# Antibody substitutions against a DUF3783 domain-containing protein

The starting design is an antibody Fv set against a DUF3783 domain-containing protein from Eubacteriales. All structures and binding outcomes here are computational estimates, and none has been measured.

Target: MERIVLYNVKHSENIIKSASNMRIKSIVLSEDMTSKTLKDVLDSAKDYKSGDDIFYNEAKAGIVIFCNVTDKHMDKLLFELRNGSSKADYKAVQTKTNSQWTITRILAQMERESMEYRRSLSAVRT

Starting design: VH: QVKLVESGGGVVQPGRSLRLSCEASGFTSNFVQYHWVRQAPGKGLEWVAVIKYDGYKIYYADSVKGRFTISRDNSKNTVFMQMDSLRAEDTAVYYCHRLERYDDIYFSYWGQGTLVTVSS VL: DIQMTQSPSTLSASVGDRVTITCRASQSIDNYLAWYQQKAGKAPKLLIYKASTLQSGVPSRFSGSGSETDFTLTISSLQPDDVATYYCQQQYSDTYTFGQGTKVEIK

Backbone model:
Amino acid sequence: MERIVLYNVKHSENIIKSASNMRIKSIVLSEDMTSKTLKDVLDSAKDYKSGDDIFYNEAKAGIVIFCNVTDKHMDKLLFELRNGSSKADYKAVQTKTNSQWTITRILAQMERESMEYRRSLSAVRT
Amino acid sequence: QVKLVESGGGVVQPGRSLRLSCEASGFTSNFVQYHWVRQAPGKGLEWVAVIKYDGYKIYYADSVKGRFTISRDNSKNTVFMQMDSLRAEDTAVYYCHRLERYDDIYFSYWGQGTLVTVSS
Amino acid sequence: DIQMTQSPSTLSASVGDRVTITCRASQSIDNYLAWYQQKAGKAPKLLIYKASTLQSGVPSRFSGSGSETDFTLTISSLQPDDVATYYCQQQYSDTYTFGQGTKVEIK
Repeated sequence: MERIVLYNVKHSENIIKSASNMRIKSIVLSEDMTSKTLKDVLDSAKDYKSGDDIFYNEAKAGIVIFCNVTDKHMDKLLFELRNGSSKADYKAVQTKTNSQWTITRILAQMERESMEYRRSLSAVRT
Repeated sequence: QVKLVESGGGVVQPGRSLRLSCEASGFTSNFVQYHWVRQAPGKGLEWVAVIKYDGYKIYYADSVKGRFTISRDNSKNTVFMQMDSLRAEDTAVYYCHRLERYDDIYFSYWGQGTLVTVSS
Repeated sequence: DIQMTQSPSTLSASVGDRVTITCRASQSIDNYLAWYQQKAGKAPKLLIYKASTLQSGVPSRFSGSGSETDFTLTISSLQPDDVATYYCQQQYSDTYTFGQGTKVEIK
């Protein structure tokens, strides 16, 4: 079952709609849910429905997590995140490893990956 | 900063097995793919196998399906390829190729290759 | 599997010439095509991905174009450092097939 998990995504209704057009369900997290593991979120959280409240705080990082999403659907959604109105600081794929991590820990890992990426861009190419 | 080192190549008789290793240094991206790509002496590149993410998705070329097994030890940042029932046509330099993305920007890293020779 | 057919097999040109290499897919691959450069005795190097996006650090004389089934790698002004074999690779399907390669030489 294809799903995306969203936390703190700017203008997230647009990416949620794009996912829904591809039959991908969305789980939108409130701030208190970041202490849950990704597995617990996927097992217990309700799918987003039009009109539900959506948490957003511009001072915090946002993330979209692709859960069992096909590579083609993921590429389309990543294109939308780059070129459309929905913005997330981080994008991740659910893995067996990170399914056991809290959302907070996944965010911290993505921040480390982002720092390494920026460092790679500023260094001489290897 | 990312470096890939292949090992495990050598000379073996047909029907025997080898295990290739690809050890990656540096940070591992969540959107990572590891490929094995081989090149027979004087020939072009041939894609062999891919392992995506933490091993969730694995695909093989038809020429090796059922004989080769790609796997990954995420704790050691190492990718393996078990090569069973080796044939003369498997003789090649085997490259480890790491393909990863951040958003829609791709990064490509190649090892130096390890030579596998299958002969009587 | 998706077959990738490159032409020409070998290309000989003078320094400063515009060089064009083509790659044809047996079915539509949208824009999921990469170009690689391989110099003798070395591992390949990614030049272009998604048909036209130039990899960081690749000289601007390299460009890619095309979509669906027909793709082109262009070197606007051939340099001695560009002597290599060039490969296309489709990244549309999960079997990531390469073209046969195009060897570029200086006259």

Numbering is sequential along each chain. HC and LC mark the antibody's heavy and light chains, and unmarked residues belong to the target.

HC Phe31 sits against a largely hydrophobic patch containing Phe66, Met74 and Val93, while HC Phe27 and Tyr102 rest on the helix bearing Glu113 and Tyr117. Salt bridges join the antibody to Asp71, Asp75, Arg82 and Lys91.

Round 1. HC phenylalanine 31 to tryptophan, in CDR-H1, is predicted to bind far better. The larger ring keeps its contacts with Phe66, Met74, Lys91, Ala92 and Val93, reaches Leu78 and hydrogen-bonds to the Lys91 backbone. Fuller packing and the indole NH probably explain the gain. This becomes the running best.

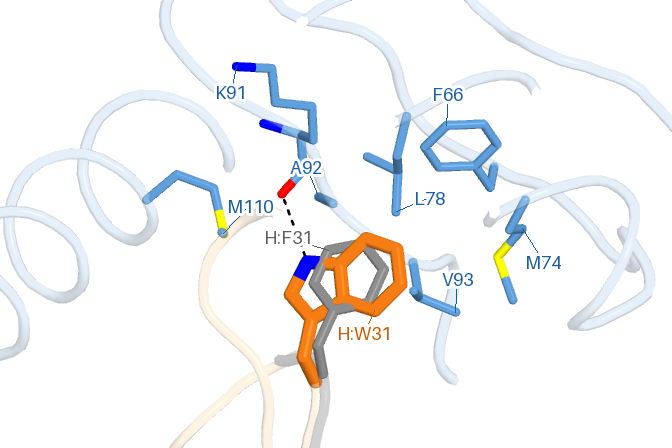
HC phenylalanine 31 to tryptophan near Phe66, Met74, Leu78 and Val93, with the old side chain gray, the new one orange and target residues blue. Each close-up shows one of several predicted models, with close polar atoms joined by dashes; a bond that most other predictions lack is treated as absent in the text.

Round 2. With HC arginine 101 to serine and HC tyrosine 102 to glutamate, in CDR-H3, computed binding goes down sharply. HC Arg101 had paired with Asp75, and HC Tyr102 lay against Ser114 and Tyr117. The variant cannot be placed reliably, so its contacts are unknown.

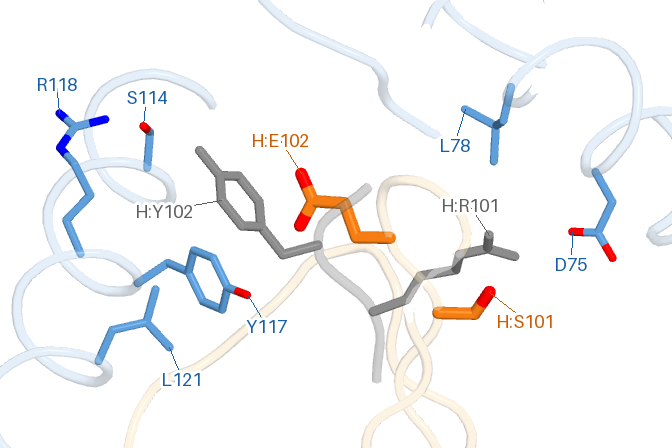
HC arginine 101 to serine and tyrosine 102 to glutamate, with Asp75, Ser114 and Tyr117.

Round 3. HC tyrosine 102 to aspartate plus HC aspartate 104 to serine gives a much poorer predicted binder. HC Asp102 holds no lasting contact, and HC Ser104 only grazes Arg82, the former salt-bridge partner. Either loss could be responsible.

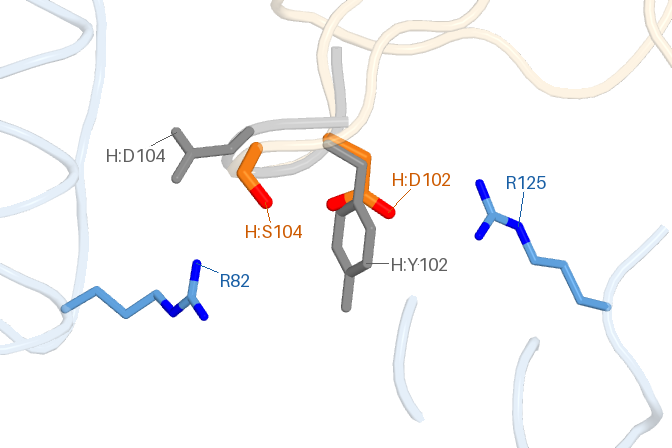
HC tyrosine 102 to aspartate and aspartate 104 to serine near Arg82, with the old binder overlaid on the new pose.

Round 4. HC tryptophan 31 to leucine is computed to be strongly unfavorable. Of the broad patch tryptophan covered, leucine touches only Val93, and the backbone hydrogen bond disappears. Hydrophobicity alone seems insufficient without a large ring.

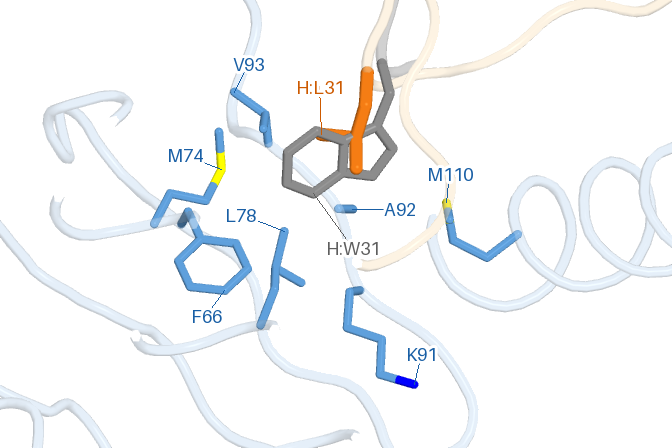
HC tryptophan 31 to leucine, with Phe66, Met74, Leu78 and Val93.

Round 5. Combining HC asparagine 30 to aspartate with HC isoleucine 105 to asparagine, the design is predicted to bind far worse. HC Asp30 gives up Ala92, Val93 and Met110 for Thr95 and brings a negative charge near Glu113. HC Asn105 loses isoleucine's packing on Leu121. This round cannot separate the two effects.

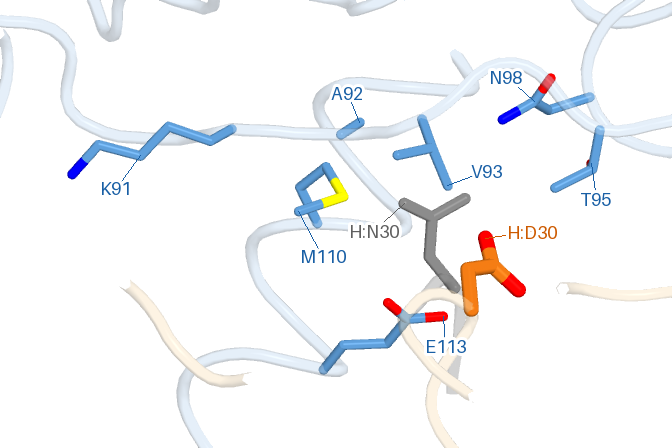
HC asparagine 30 to aspartate, with Val93, Thr95, Met110 and Glu113.

Round 6. Computed binding goes down with HC tyrosine 102 to valine. Tyrosine packed against Ser114 and Tyr117 and hydrogen-bonded to Ser114. Valine makes no stable contact, probably because it is too short to reach the helix.

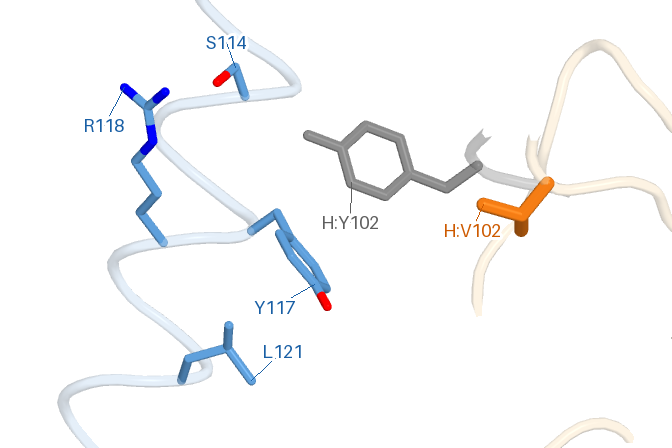
HC tyrosine 102 to valine beside Ser114 and Tyr117.

Round 7. HC asparagine 30 to aspartate, now alone, yields a far poorer predicted binder. Aspartate hydrogen-bonds to Asn98, but loses the bond to the Val93 backbone and again lies near Glu113. The two side chains are similar in size, so charge repulsion and the missing amide donor are likely causes. This substitution could by itself account for round 5.

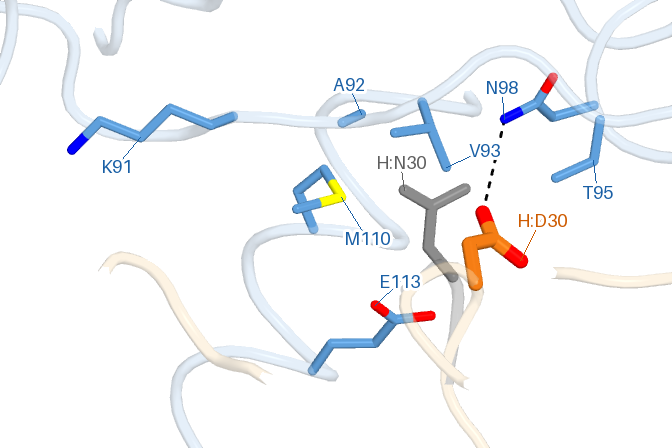
HC asparagine 30 to aspartate, with Val93, Asn98 and Glu113.

Round 8. HC serine 29 to leucine together with HC lysine 57 to leucine is computed to be unfavorable. HC Leu29 only brushes Glu113, where serine hydrogen-bonded to Tyr117. In CDR-H2, HC Leu57 loses lysine's salt bridge to Asp71 and its bond to the Val69 backbone. Neither leucine can replace these polar interactions.

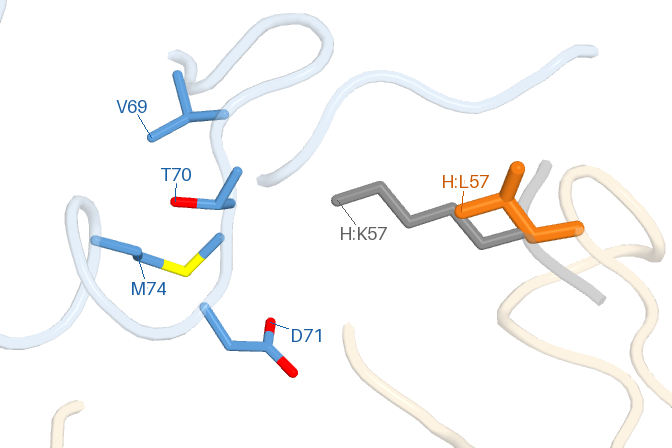
HC lysine 57 to leucine near Val69 and Asp71.

Round 9. After HC aspartate 54 to tyrosine, computed binding goes down steeply. Aspartate nestled against the Thr95 to Thr97 loop, hydrogen-bonding to its backbone and the Thr97 side chain. Tyrosine instead meets Val93 and Glu113 in a shifted pose, suggesting that the ring does not fit the original site.

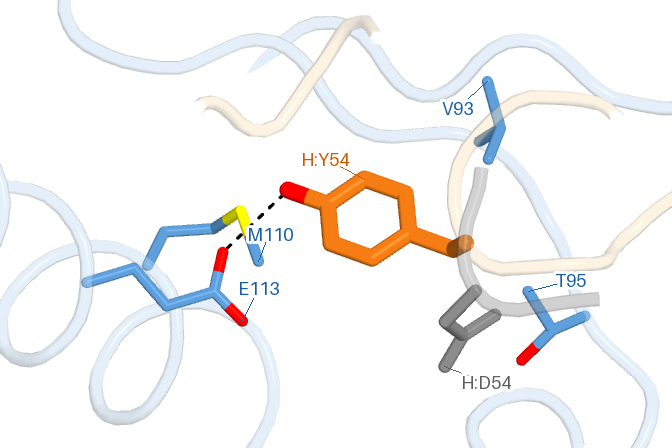
HC aspartate 54 to tyrosine near Val93, Thr95 and Glu113, with the old binder overlaid on the new pose.

Round 10. The pair HC phenylalanine 27 to leucine and HC tyrosine 53 to arginine is predicted to bind much worse. HC Leu27 keeps Glu116 but loses Tyr117. HC Arg53 trades a hydrogen bond to Asp71 for one to the Gln94 backbone, forming no salt bridge. HC Asn30 also loses contacts, so the disturbance appears to spread.

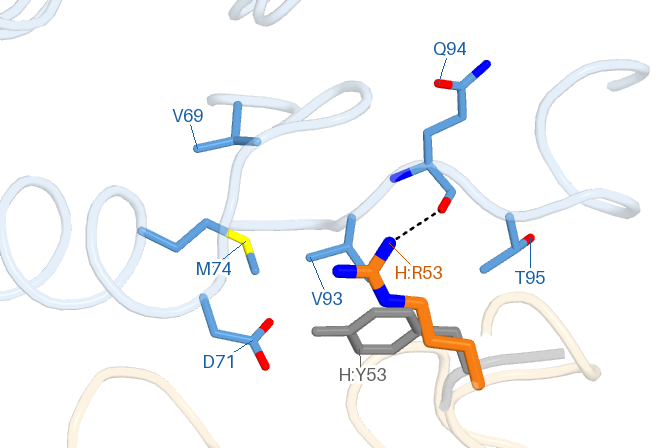
HC tyrosine 53 to arginine, with Asp71, Val93 and Gln94.

Round 11. HC phenylalanine 27 to leucine, this time with HC aspartate 54 to asparagine, is computed to be highly unfavorable. HC Leu27 again misses Tyr117, and HC Asn54 drops aspartate's hydrogen bonds, scarcely reaching Thr95. The loop may prefer a carboxylate, although the shared leucine could explain both this round and the previous one.

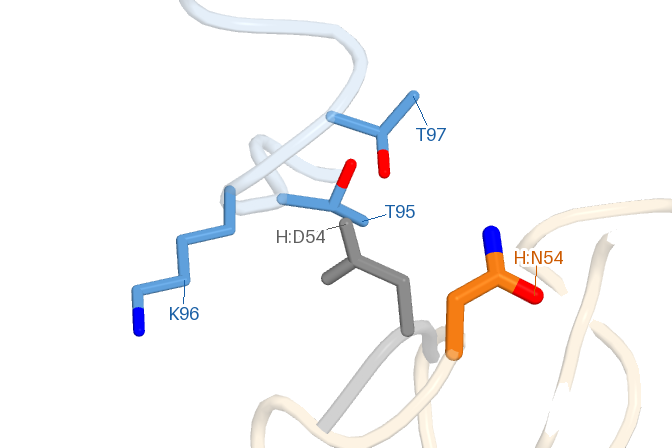
HC aspartate 54 to asparagine beside Thr95, Lys96 and Thr97.

Round 12. HC glycine 55 to glutamate with LC aspartate 30 to glutamate makes a better predicted binder. HC Glu55 forms a salt bridge with Lys96 where glycine had no contact, while LC position 30 stays off the target. The new charge pair is the likelier cause, though it is not tested alone. Both substitutions join HC Trp31 in the running best.

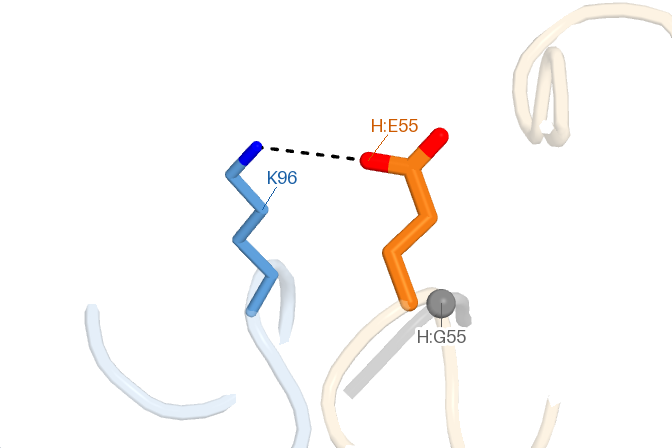
HC glycine 55 to glutamate beside Lys96.

Round 13. Computed binding goes up with HC glutamine 33 to tyrosine and HC tyrosine 56 to isoleucine. HC Tyr33 packs against and hydrogen-bonds to Asp71, a contact glutamine lacked. HC Ile56 gives up Asn68, Gln94 and Thr95, while HC Lys57 gains a bond to Asn68 and HC Asn30 loses several contacts. Credit cannot be assigned within this rearrangement. Both substitutions are carried forward.

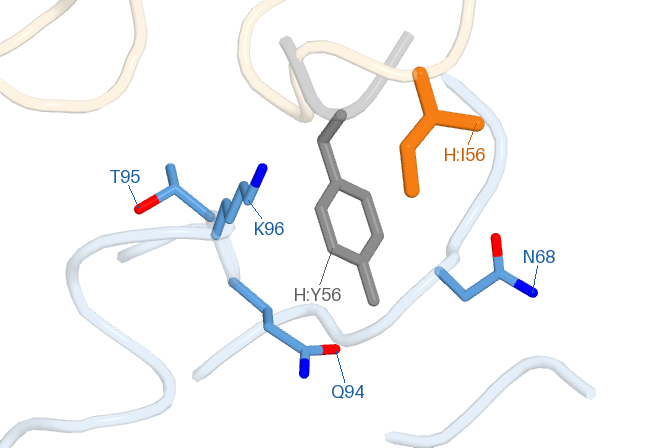
HC tyrosine 56 to isoleucine, with Asn68, Gln94 and Thr95.

Round 14. LC tyrosine 32 to tryptophan, in CDR-L1, leaves computed binding about level. Tryptophan still touches Lys72 and adds packing on Asp71 and Asp75, but loses the hydrogen bond to Asp75. These changes plausibly cancel, and the running best retains tyrosine.

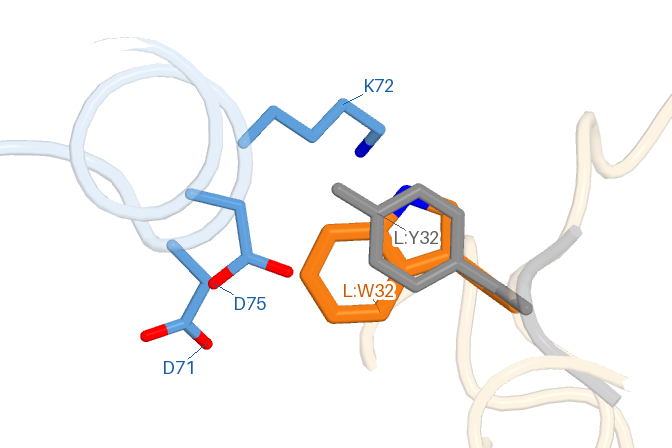
LC tyrosine 32 to tryptophan, with Asp71, Lys72 and Asp75.

Round 15. HC phenylalanine 27 to tyrosine plus HC tryptophan 31 to leucine is predicted to bind far worse. HC Tyr27 slides along the helix from Arg112 and Glu113 toward Tyr117 and Ser120. HC Leu31 keeps Met74 and Val93 but loses Phe66. Given round 4, the leucine may be enough to explain the drop.

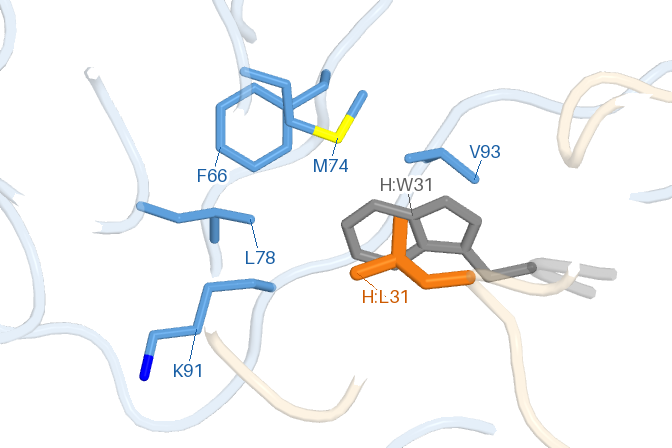
HC tryptophan 31 to leucine, with Phe66, Met74 and Val93.

Round 16. With HC tyrosine 33 to isoleucine and HC tyrosine 102 to phenylalanine, computed binding is essentially unchanged. HC Ile33 loses Asp71. HC Phe102 lacks the Ser114 hydrogen bond but stays on the helix, exchanging Met110 and Glu113 for Arg118 and Leu121. HC Asn30 regains contacts, perhaps compensating. Neither hydroxyl appears essential, and the running best stands.

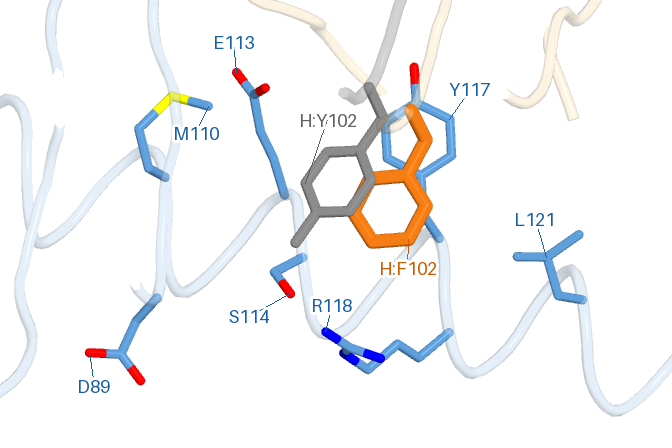
HC tyrosine 102 to phenylalanine, with Ser114, Tyr117, Arg118 and Leu121.

The overall best is the round 13 design, carrying HC Trp31, Tyr33, Glu55 and Ile56 and LC Glu30. It has a confidently modelled interface and is predicted to bind far better than the start.

Final design: VH: QVKLVESGGGVVQPGRSLRLSCEASGFTSNWVYYHWVRQAPGKGLEWVAVIKYDEIKIYYADSVKGRFTISRDNSKNTVFMQMDSLRAEDTAVYYCHRLERYDDIYFSYWGQGTLVTVSS VL: DIQMTQSPSTLSASVGDRVTITCRASQSIENYLAWYQQKAGKAPKLLIYKASTLQSGVPSRFSGSGSETDFTLTISSLQPDDVATYYCQQQYSDTYTFGQGTKVEIK

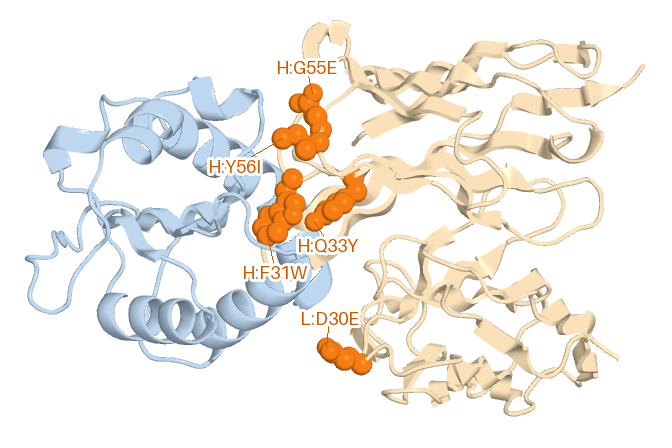
The final complex, with the target pale blue, the binder pale orange and side chains that differ from the start as orange spheres.

Against this target, the predictions favor tryptophan at HC 31 to cover Phe66, Met74 and Val93, and an aromatic ring at HC 102 along the Tyr117 helix. Around these sit complementary charges: HC Lys52 faces Asp71, HC Arg101 and LC Lys50 face Asp75, and HC Asp103 and Asp104 engage Arg82, with the former also reaching Lys91. Paired substitutions tentatively support keeping HC Phe27 and placing glutamate at HC 55 beside Lys96, although its salt bridge does not persist in the final model. HC 33 and LC 32 appear more tolerant.

The predictions disfavor leucine at HC 31, short or acidic side chains at HC 102, and a negative charge at HC 30 near Glu113. They also argue against bulk at HC 54, where aspartate fares best of the residues tried despite making no steady contact in the final model.